# Exploring a nanobody's interface with SecB

The surface this nanobody covers is built mainly from two helical stretches and their neighboring loops, where acidic side chains lie among hydrophobic ones. It belongs to the protein-export protein SecB from Alphaproteobacteria. Every structure and binding effect described here is computed rather than measured.

Target sequence: MSDDPDMQTDNATNISGADTSEDAGPFLIIAQYIKDLSFENPRGMEALSAIQQNPDVSVDVRTNAQPLGEDGLFEVSVFIRAEATLEDVPVFIVELTYSGIVQVSGVQEEEVKPIVLIEGPRHLFPFARAIVSNAVRDGGFPPLMINPIDFSALFIEQHVDSDGSDI

Starting nanobody: QVQLVESGGGLVQAGGSLRLSCAASGSISGIISMGWYRQAPGKQRELVAAIYSYGYILYADSVKGRFTLSRDNAKNTVYLQMNSLKPEDTAVYYCNVLLRGRYWGQGTQVTVSS

The predicted pose of the binder on its target:
């Protein structure tokens, strides 16, 4: 039998040129980059007092994937917003969009979304969290260390409808 | 370089249950997903269930609520519990691992009689 038992749906059943690139693999990150980074310290000189009072820090993480027009190419992004507040007044705000160009190949259509939106962010996030940590430190605050994230839980929350349908 | 050892198929009456297992070994660092596909006579191979990083599981609509995929990470083994089996579940079931490419088991026959 064939050594290439690709069970892809309509568009992948008989891909004649699939192996000319010598097994690039089903998932490859071609490039990574900061798409947007901002840091704000709206209180200025009052920040020294706020640091000593242990402000509350909240972190919101979101993921996105945008098709790039070629089959299997996506821009995957991890968005991080971290906000420190003291009694509901902002102490600092940092926002990062960290992105990568991802090639997905040799997978069925219904598998693309979980691969892109779970594996993509899993590989990008360590860089994103380091960039946020450094931005907070350069802003004059103790570096923020974001805990590991369960990207399958995030995928379900953000990319699967509440009735169980994919979006 | 990748070995997949399947077990658990067979003949069962409608309404019955079977449990499939598949153990992966060899050069298996970096598995993206593990799971099961099936192929009935005259039909194309179709996804049944796959488990991804952090434990997200994708099921085909036709098996949701009846089949349960689980994984033992220490043994790199996935299990497919198939309950409430129907004649239309009759197929060869193939273990599948997505890694550097897509790797297939030899297949195990599941036959559900009326």
């Amino acid at each position: 039998m064939s050594d290439d038992p690709d069970m892809q749906t309509d568009n992948a059943t008989n891909i004649s040129g699939a192996d000319t690139s010598e097994d690039a693999g089903p998932f490859l990150i071609i490039a990574q980059y900061i798409k947007d980074l901002s840091f704000e310290n709206p209180r200025g000189m009052e920040a020294l007092s706020a640091i000593q009072q242990n402000p509350d820090v909240s972190v919101d993480v979101r993921t996105n994937a945008q098709p790039l027009g070629e089959d299997g190419l996506f821009e995957v992004s991890v968005f991080i917003r971290a906000e420190a507040t003291l009694e509901d007044v902002p102490v600092f705000i940092v926002e990062l969009t960290y992105s990568g160009i991802v090639q997905v190949s040799g997978v069925q259509e219904e598998e693309v979304k979980p691969i892109v939106l779970i594996e993509g962010p899993r590989h990008l996030f360590p860089f994103a969290r380091a960039i946020v940590s450094n931005a907070v430190r350069d802003g004059g605050f103790p570096p923020l260390m974001i805990n590991p994230i369960d990207f399958s839980a995030l995928f379900i929350e953000q990319h699967v409808d509440s009735d169980g349908s994919d979006i | 370089q990748v070995q997949l050892v399947e077990s658990g198929g067979g003949l069962v009456q409608a309404g019955g249950s079977l449990r499939l297992s598949c153990a992966a070994s060899g050069s298996i660092s970096g598995i993206i997903s593990m799971g099961w596909y099936r192929q009935a006579p005259g039909k194309q191979r179709e996804l049944v269930a796959a488990i991804y990083s952090y434990g997200y599981i994708l099921y085909a609509d036709s098996v949701k609520g009846r089949f349960t995929l689980s994984r033992d990470n220490a043994k790199n083994t996935v299990y497919l519990q198939m309950n409430s089996l129907k004649p239309e579940d009759t197929a060869v079931y193939y273990c599948n691992v997505l890694l550097r490419g897509r790797y297939w088991g030899q297949g195990t026959q599941v036959t559900v009689s009326s």

Numbering runs sequentially along each chain, not by an antibody scheme. Each step makes one replacement in the nanobody and compares it with the working design, the best so far.

## 1. What does Tyr52 to Ile do?

Tyr52, in CDR2, hydrogen-bonds to SecB's Glu111 and rests against Ile115.

Prediction: The variant ranks about the same, so tyrosine stays. Isoleucine contacts target Pro114 and Ile115 in a shifted pose. Binder residues 52 and 37 lose their hydrogen bonds to Glu111, but Ser33 gains one, which may compensate.

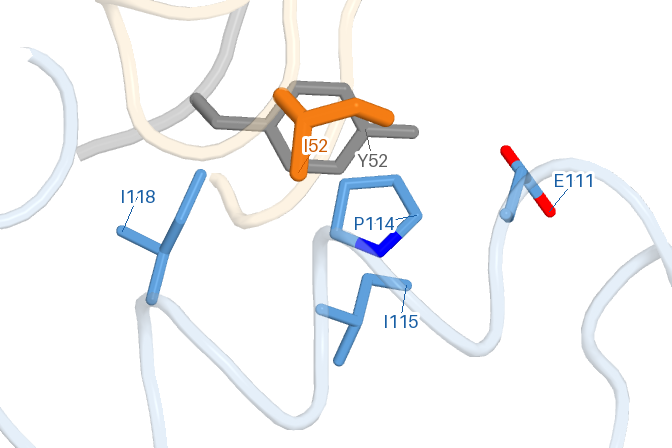
Tyr52 (gray, old) to Ile (orange, new), with target Glu111, Pro114, Ile115 and Ile118 in blue. Only one of the repeated predictions is pictured each time, with dashes for its possible hydrogen bonds; the discussion ignores those that don't recur across predictions.

## 2. How does Tyr56 to Trp fare?

Tyr56, also in CDR2, lies on a hydrophobic patch formed by SecB's Pro114, Ile118, Phe155 and Ile156.

Prediction: Tryptophan ranks far worse and is dropped. No reliable binding pose emerges, perhaps because the double ring is too bulky for the patch.

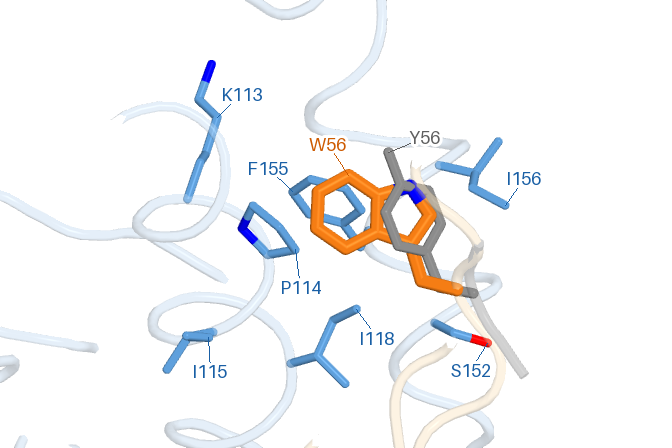
Tyr56 to Trp, overlaid on the earlier pose near target Pro114, Ile118, Phe155 and Ile156.

## 3. What follows from Ser53 to Ala?

The hydroxyl of Ser53, in CDR2, hydrogen-bonds to target Glu119.

Prediction: Alanine is computed to be highly unfavorable, and serine remains. The model cannot place the nanobody with confidence. A methyl group may take up room here without offering a polar bond in return.

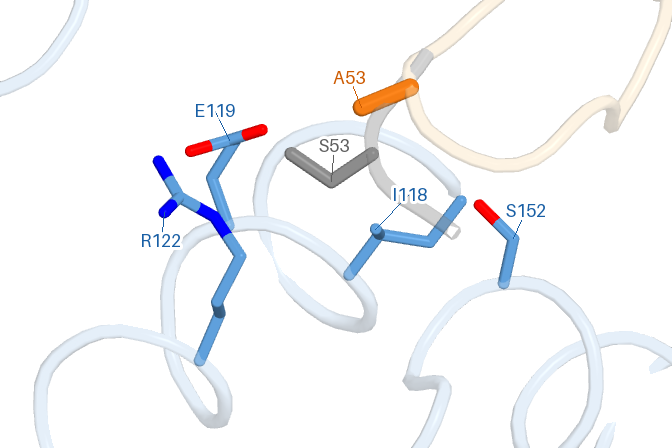
Ser53 to Ala, with target Ile118, Glu119, Arg122 and Ser152.

## 4. And Ser53 to Trp?

The same serine, Glu119's partner, now gives way to a large aromatic ring.

Prediction: This variant badly underperforms in silico and is discarded. Its pose is also uncertain, plausibly from crowding against the target helix.

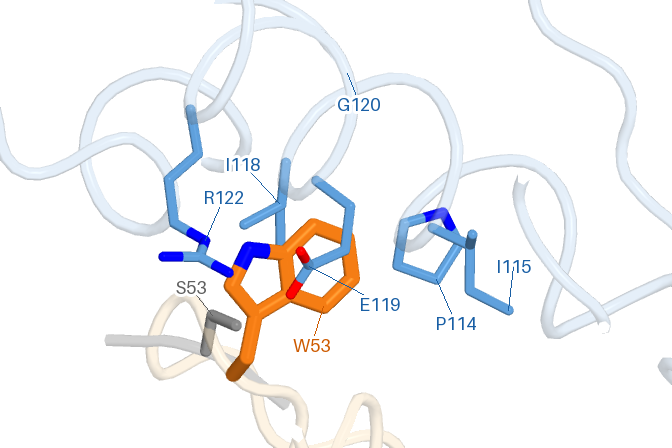
Ser53 to Trp, superimposed on the earlier pose beside target Ile115, Ile118 and Glu119.

## 5. What about Ser53 to Gly?

Glycine removes the side chain altogether, including the hydroxyl that reaches target Glu119.

Prediction: Glycine ranks better and enters the working design. It only grazes target Ile118 and Ser152, but the pose shifts. Binder Ile32 gains contact with Ile115, Tyr56 reaches Val160, and the Gly55 backbone bonds to Ser152, while Tyr37 loses Gln108 and Glu111, and Tyr54 loses Ile118.

The bond to Glu119 therefore looks dispensable. Glycine's small size or flexibility may allow a fit that alanine and tryptophan cannot adopt.

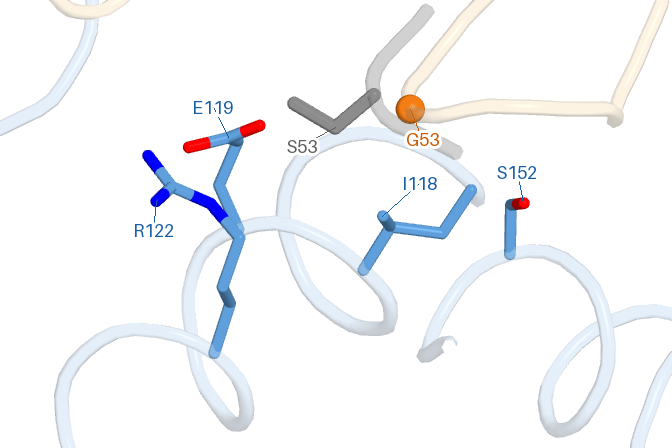
Ser53 to Gly, near target Ile118, Glu119 and Ser152.

## 6. Where does Tyr56 to Ile lead?

Tyr56 now covers SecB's Pro114, Ile118, Phe155, Ile156 and Val160.

Prediction: Isoleucine is predicted to weaken binding sharply, so tyrosine is kept. With no dependable pose, the reason is a guess: a short, branched chain may not span the patch as a flat ring does.

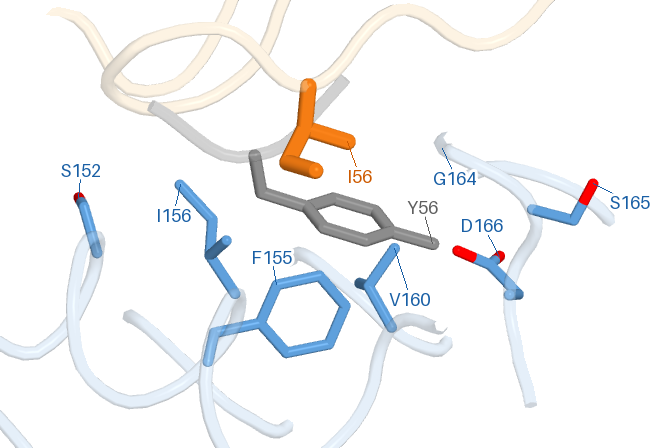
Tyr56 to Ile, with target Phe155, Ile156 and Val160.

## 7. What is the effect of Tyr54 to Glu?

Tyr54, in CDR2, leans on target Asp150, and its backbone hydrogen-bonds to Ser152.

Prediction: Glutamate outperforms tyrosine in silico and is carried forward. It keeps both interactions, and framework Tyr37 regains its hydrogen bond to target Glu111. That bond may help, but the local contacts do not explain why an acid is favored beside Asp150.

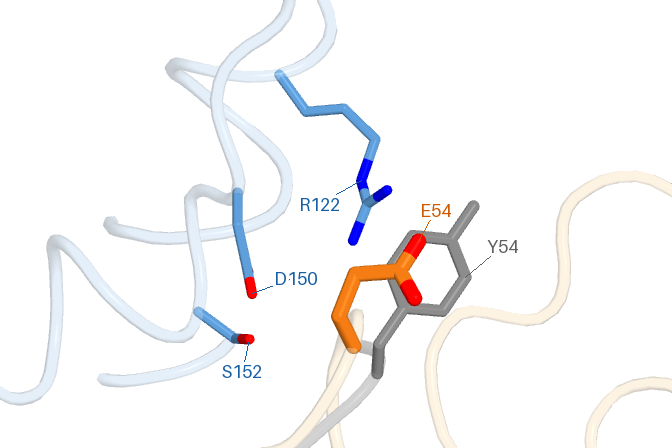
Tyr54 to Glu, alongside target Arg122, Asp150 and Ser152.

## 8. How does Ile32 to His compare?

Ile32, in CDR1, sits against SecB's Ile115 and Glu119.

Prediction: Histidine ranks much worse and is set aside. It hydrogen-bonds to Glu119 and touches target Phe27, but leaves Ile115. Binder Glu54 also comes close to the like-charged Asp150. Lost hydrophobic packing and this repulsion may outweigh the gains, which include a backbone bond between binder Tyr52 and Ser152.

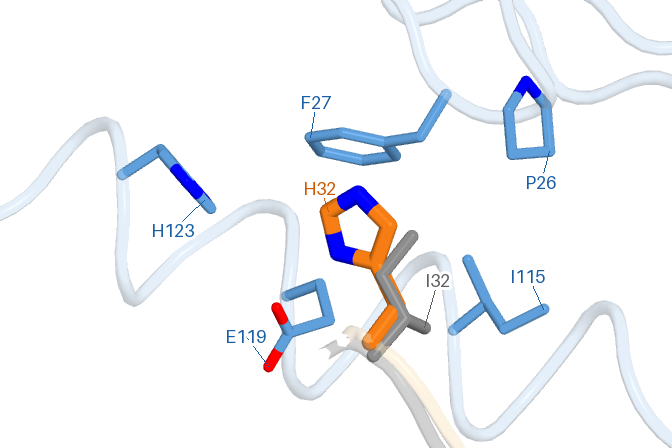
Ile32 to His, with target Phe27, Ile115 and Glu119.

## 9. What comes of Ser33 to Arg?

Ser33, in CDR1, makes only glancing contact with target Glu111.

Prediction: The replacement is computed to be unfavorable and is not kept. Arginine forms a salt bridge with Glu111, but the pose shifts and the binder's Arg102 loses its own bridge to that residue. The new charge seems to displace a partner rather than add one.

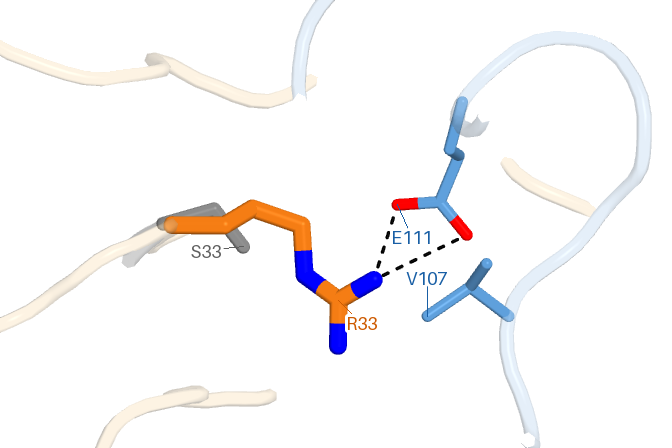
Ser33 to Arg, beside target Val107 and Glu111.

## 10. What does Leu58 to Phe change?

Leu58, in CDR2, rests on SecB's Glu110 and Glu111.

Prediction: The ranking hardly moves, and leucine stays. Phenylalanine retains Glu110 while framework Leu47 picks up the contact with Glu111, apparently an even trade.

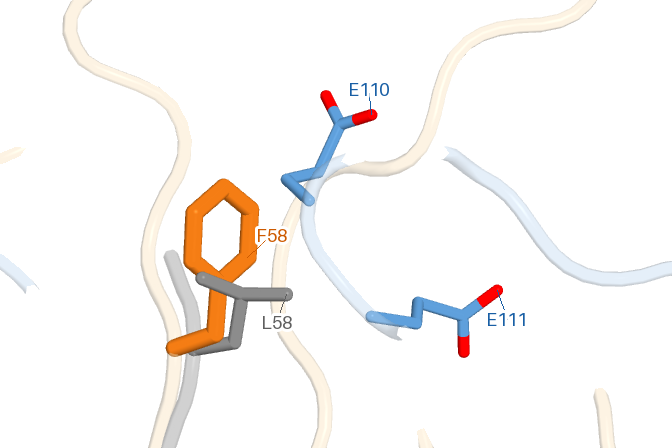
Leu58 to Phe, next to target Glu110 and Glu111.

## 11. How does Tyr56 to Phe turn out?

This replacement takes the hydroxyl off the ring that covers target Pro114, Ile118, Phe155 and Ile156.

Prediction: Phenylalanine performs about equally in silico, leaving tyrosine in place. It touches the same residues despite a shift in pose. Taken with tryptophan and isoleucine, this suggests that a single aromatic ring matters more than the hydroxyl.

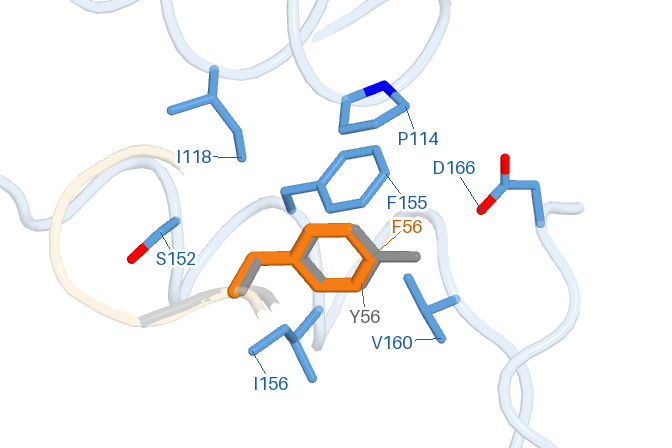
Tyr56 to Phe, with target Pro114, Ile118, Phe155 and Ile156.

## 12. What happens with Tyr52 to Asp?

In the working design, Tyr52 contacts SecB's Glu111 and Ile115 and hydrogen-bonds to the former.

Prediction: A large loss of binding is predicted, and aspartate is rejected. No trustworthy pose is found. A short acid would probably repel Glu111 and cover Ile115 poorly.

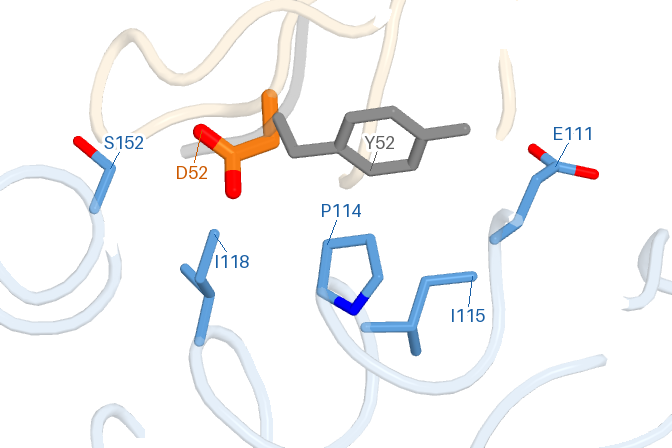
Tyr52 to Asp, placed on the earlier pose near target Glu111, Pro114 and Ile115.

## 13. What does Gly55 to Ser do?

Gly55, in CDR2, hydrogen-bonds to target Ser152 through its backbone.

Prediction: Serine is predicted to strengthen binding and joins the working design. The backbone bond persists and the new hydroxyl also bonds to Ser152, likely steadying the loop against the target.

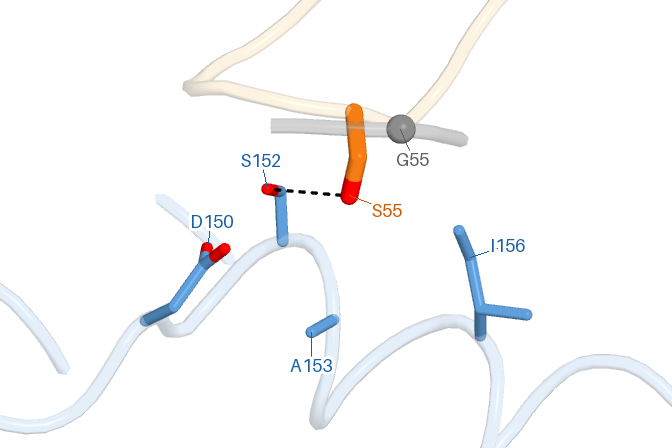
Gly55 to Ser, with target Ser152, Ala153 and Ile156.

## 14. And Ser55 to Val?

Ser55 engages target Ser152 through both backbone and side chain.

Prediction: The two rank about level, so serine is retained. Valine keeps the backbone bond and nestles against target Ser152, Ala153 and Ile156. Packing appears able to substitute for the hydroxyl's bond.

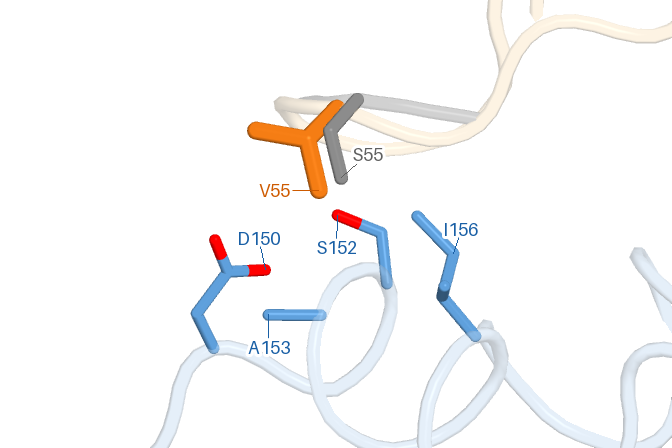
Ser55 to Val, beside target Ser152, Ala153 and Ile156.

## 15. How does Arg100 to Lys fare?

Arg100, in CDR3, just brushes SecB's Gly25 and Pro26.

Prediction: The replacement is computed to be neutral, and arginine stays. Lysine carries the same charge and makes the same faint contacts, so probably little changes for the target.

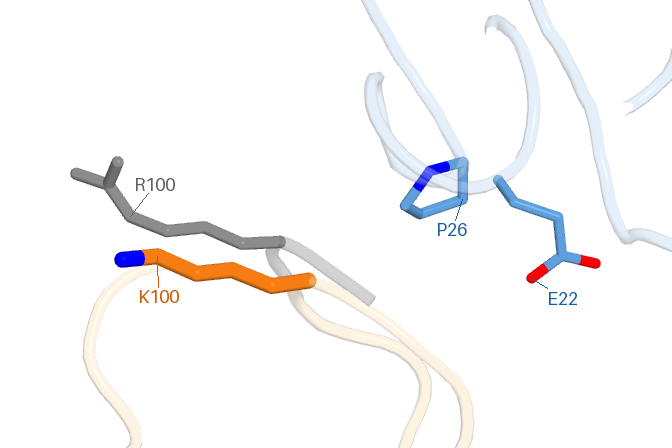
Arg100 to Lys, near target Glu22 and Pro26.

## 16. What follows from Tyr52 to Leu?

Tyr52 still lies against target Glu111 and Ile115, hydrogen-bonded to the glutamate.

Prediction: Leucine underperforms in silico and is left behind. It holds Ile115 but gives up Glu111. Isoleucine was tolerated in the starting design, where it also reached Pro114 and binder Ser33 took over a bond to Glu111. Leucine shows no such compensation, which may account for the difference.

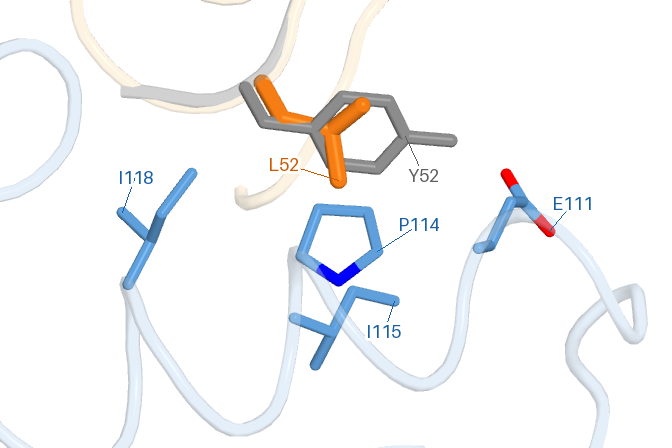
Tyr52 to Leu, with target Glu111, Pro114 and Ile115.

## 17. What is the effect of Arg102 to Ser?

Arg102, in CDR3, forms a salt bridge with SecB's Glu111.

Prediction: Modelled binding is essentially unchanged, and arginine remains. Serine has no lasting contact with the target, but the pose shifts. Framework Arg45 and Leu47 gain backbone hydrogen bonds with target Gln108, and binder Leu98 meets Val107, possibly offsetting the lost bridge.

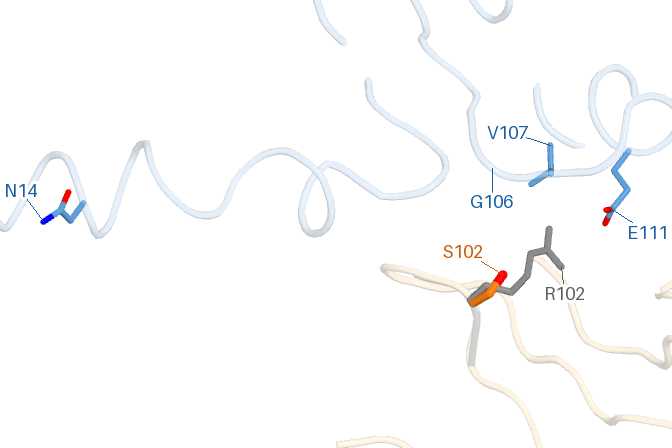
Arg102 to Ser, with target Gly106, Val107 and Glu111.

## 18. How does Leu99 to Asp compare?

Leu99, in CDR3, only skims target Pro26.

Prediction: Aspartate ranks much the same and is not adopted. Its contact with Pro26 is equally slight, suggesting that this side chain contributes little to the interface.

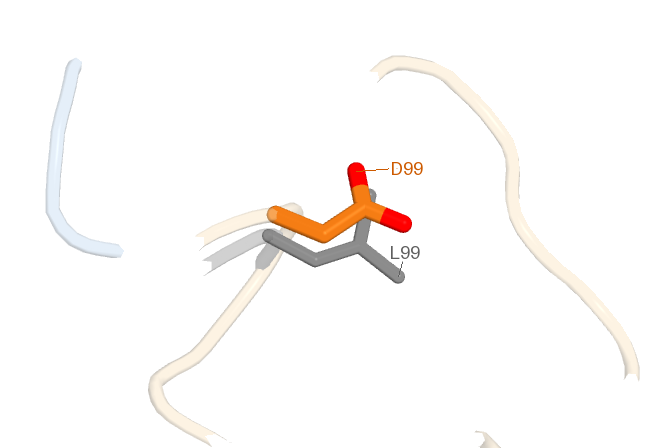
Leu99 to Asp, with no target residue close enough to draw.

## What this surface wants

The best design is the one from step 13, carrying Ser53 to Gly, Tyr54 to Glu and Gly55 to Ser. It ranks far better than the start, and its interface is predicted with confidence.

Final nanobody: QVQLVESGGGLVQAGGSLRLSCAASGSISGIISMGWYRQAPGKQRELVAAIYGESYILYADSVKGRFTLSRDNAKNTVYLQMNSLKPEDTAVYYCNVLLRGRYWGQGTQVTVSS

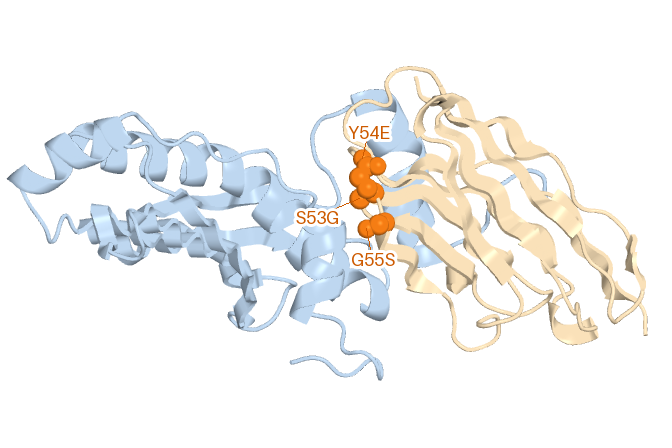
The final complex, with SecB in pale blue, the nanobody in pale orange and the changed side chains as orange spheres.

The predictions favor an interface centered on CDR2. Binder position 56 wants a single aromatic ring, tyrosine or phenylalanine, over SecB's Pro114, Ile118, Phe155 and Ile156. Before it, glycine does best at 53, glutamate beats tyrosine at 54, and serine or valine suits 55, with the backbones of 54 and 55 bonding to target Ser152.

On the other side, the models favor hydrophobic cover for target Ile115 from binder Ile32 and Tyr52. Target Glu111 is held by Tyr37, Tyr52 and Arg102, although the arginine appears replaceable. Position 58 accepts leucine or phenylalanine, and 99 and 100 tolerate the replacements tried.

The predictions argue against alanine or tryptophan at 53, tryptophan or isoleucine at 56, and aspartate or leucine at 52. They also disfavor histidine at 32 and arginine at 33, where a new polar bond comes at the expense of an existing contact.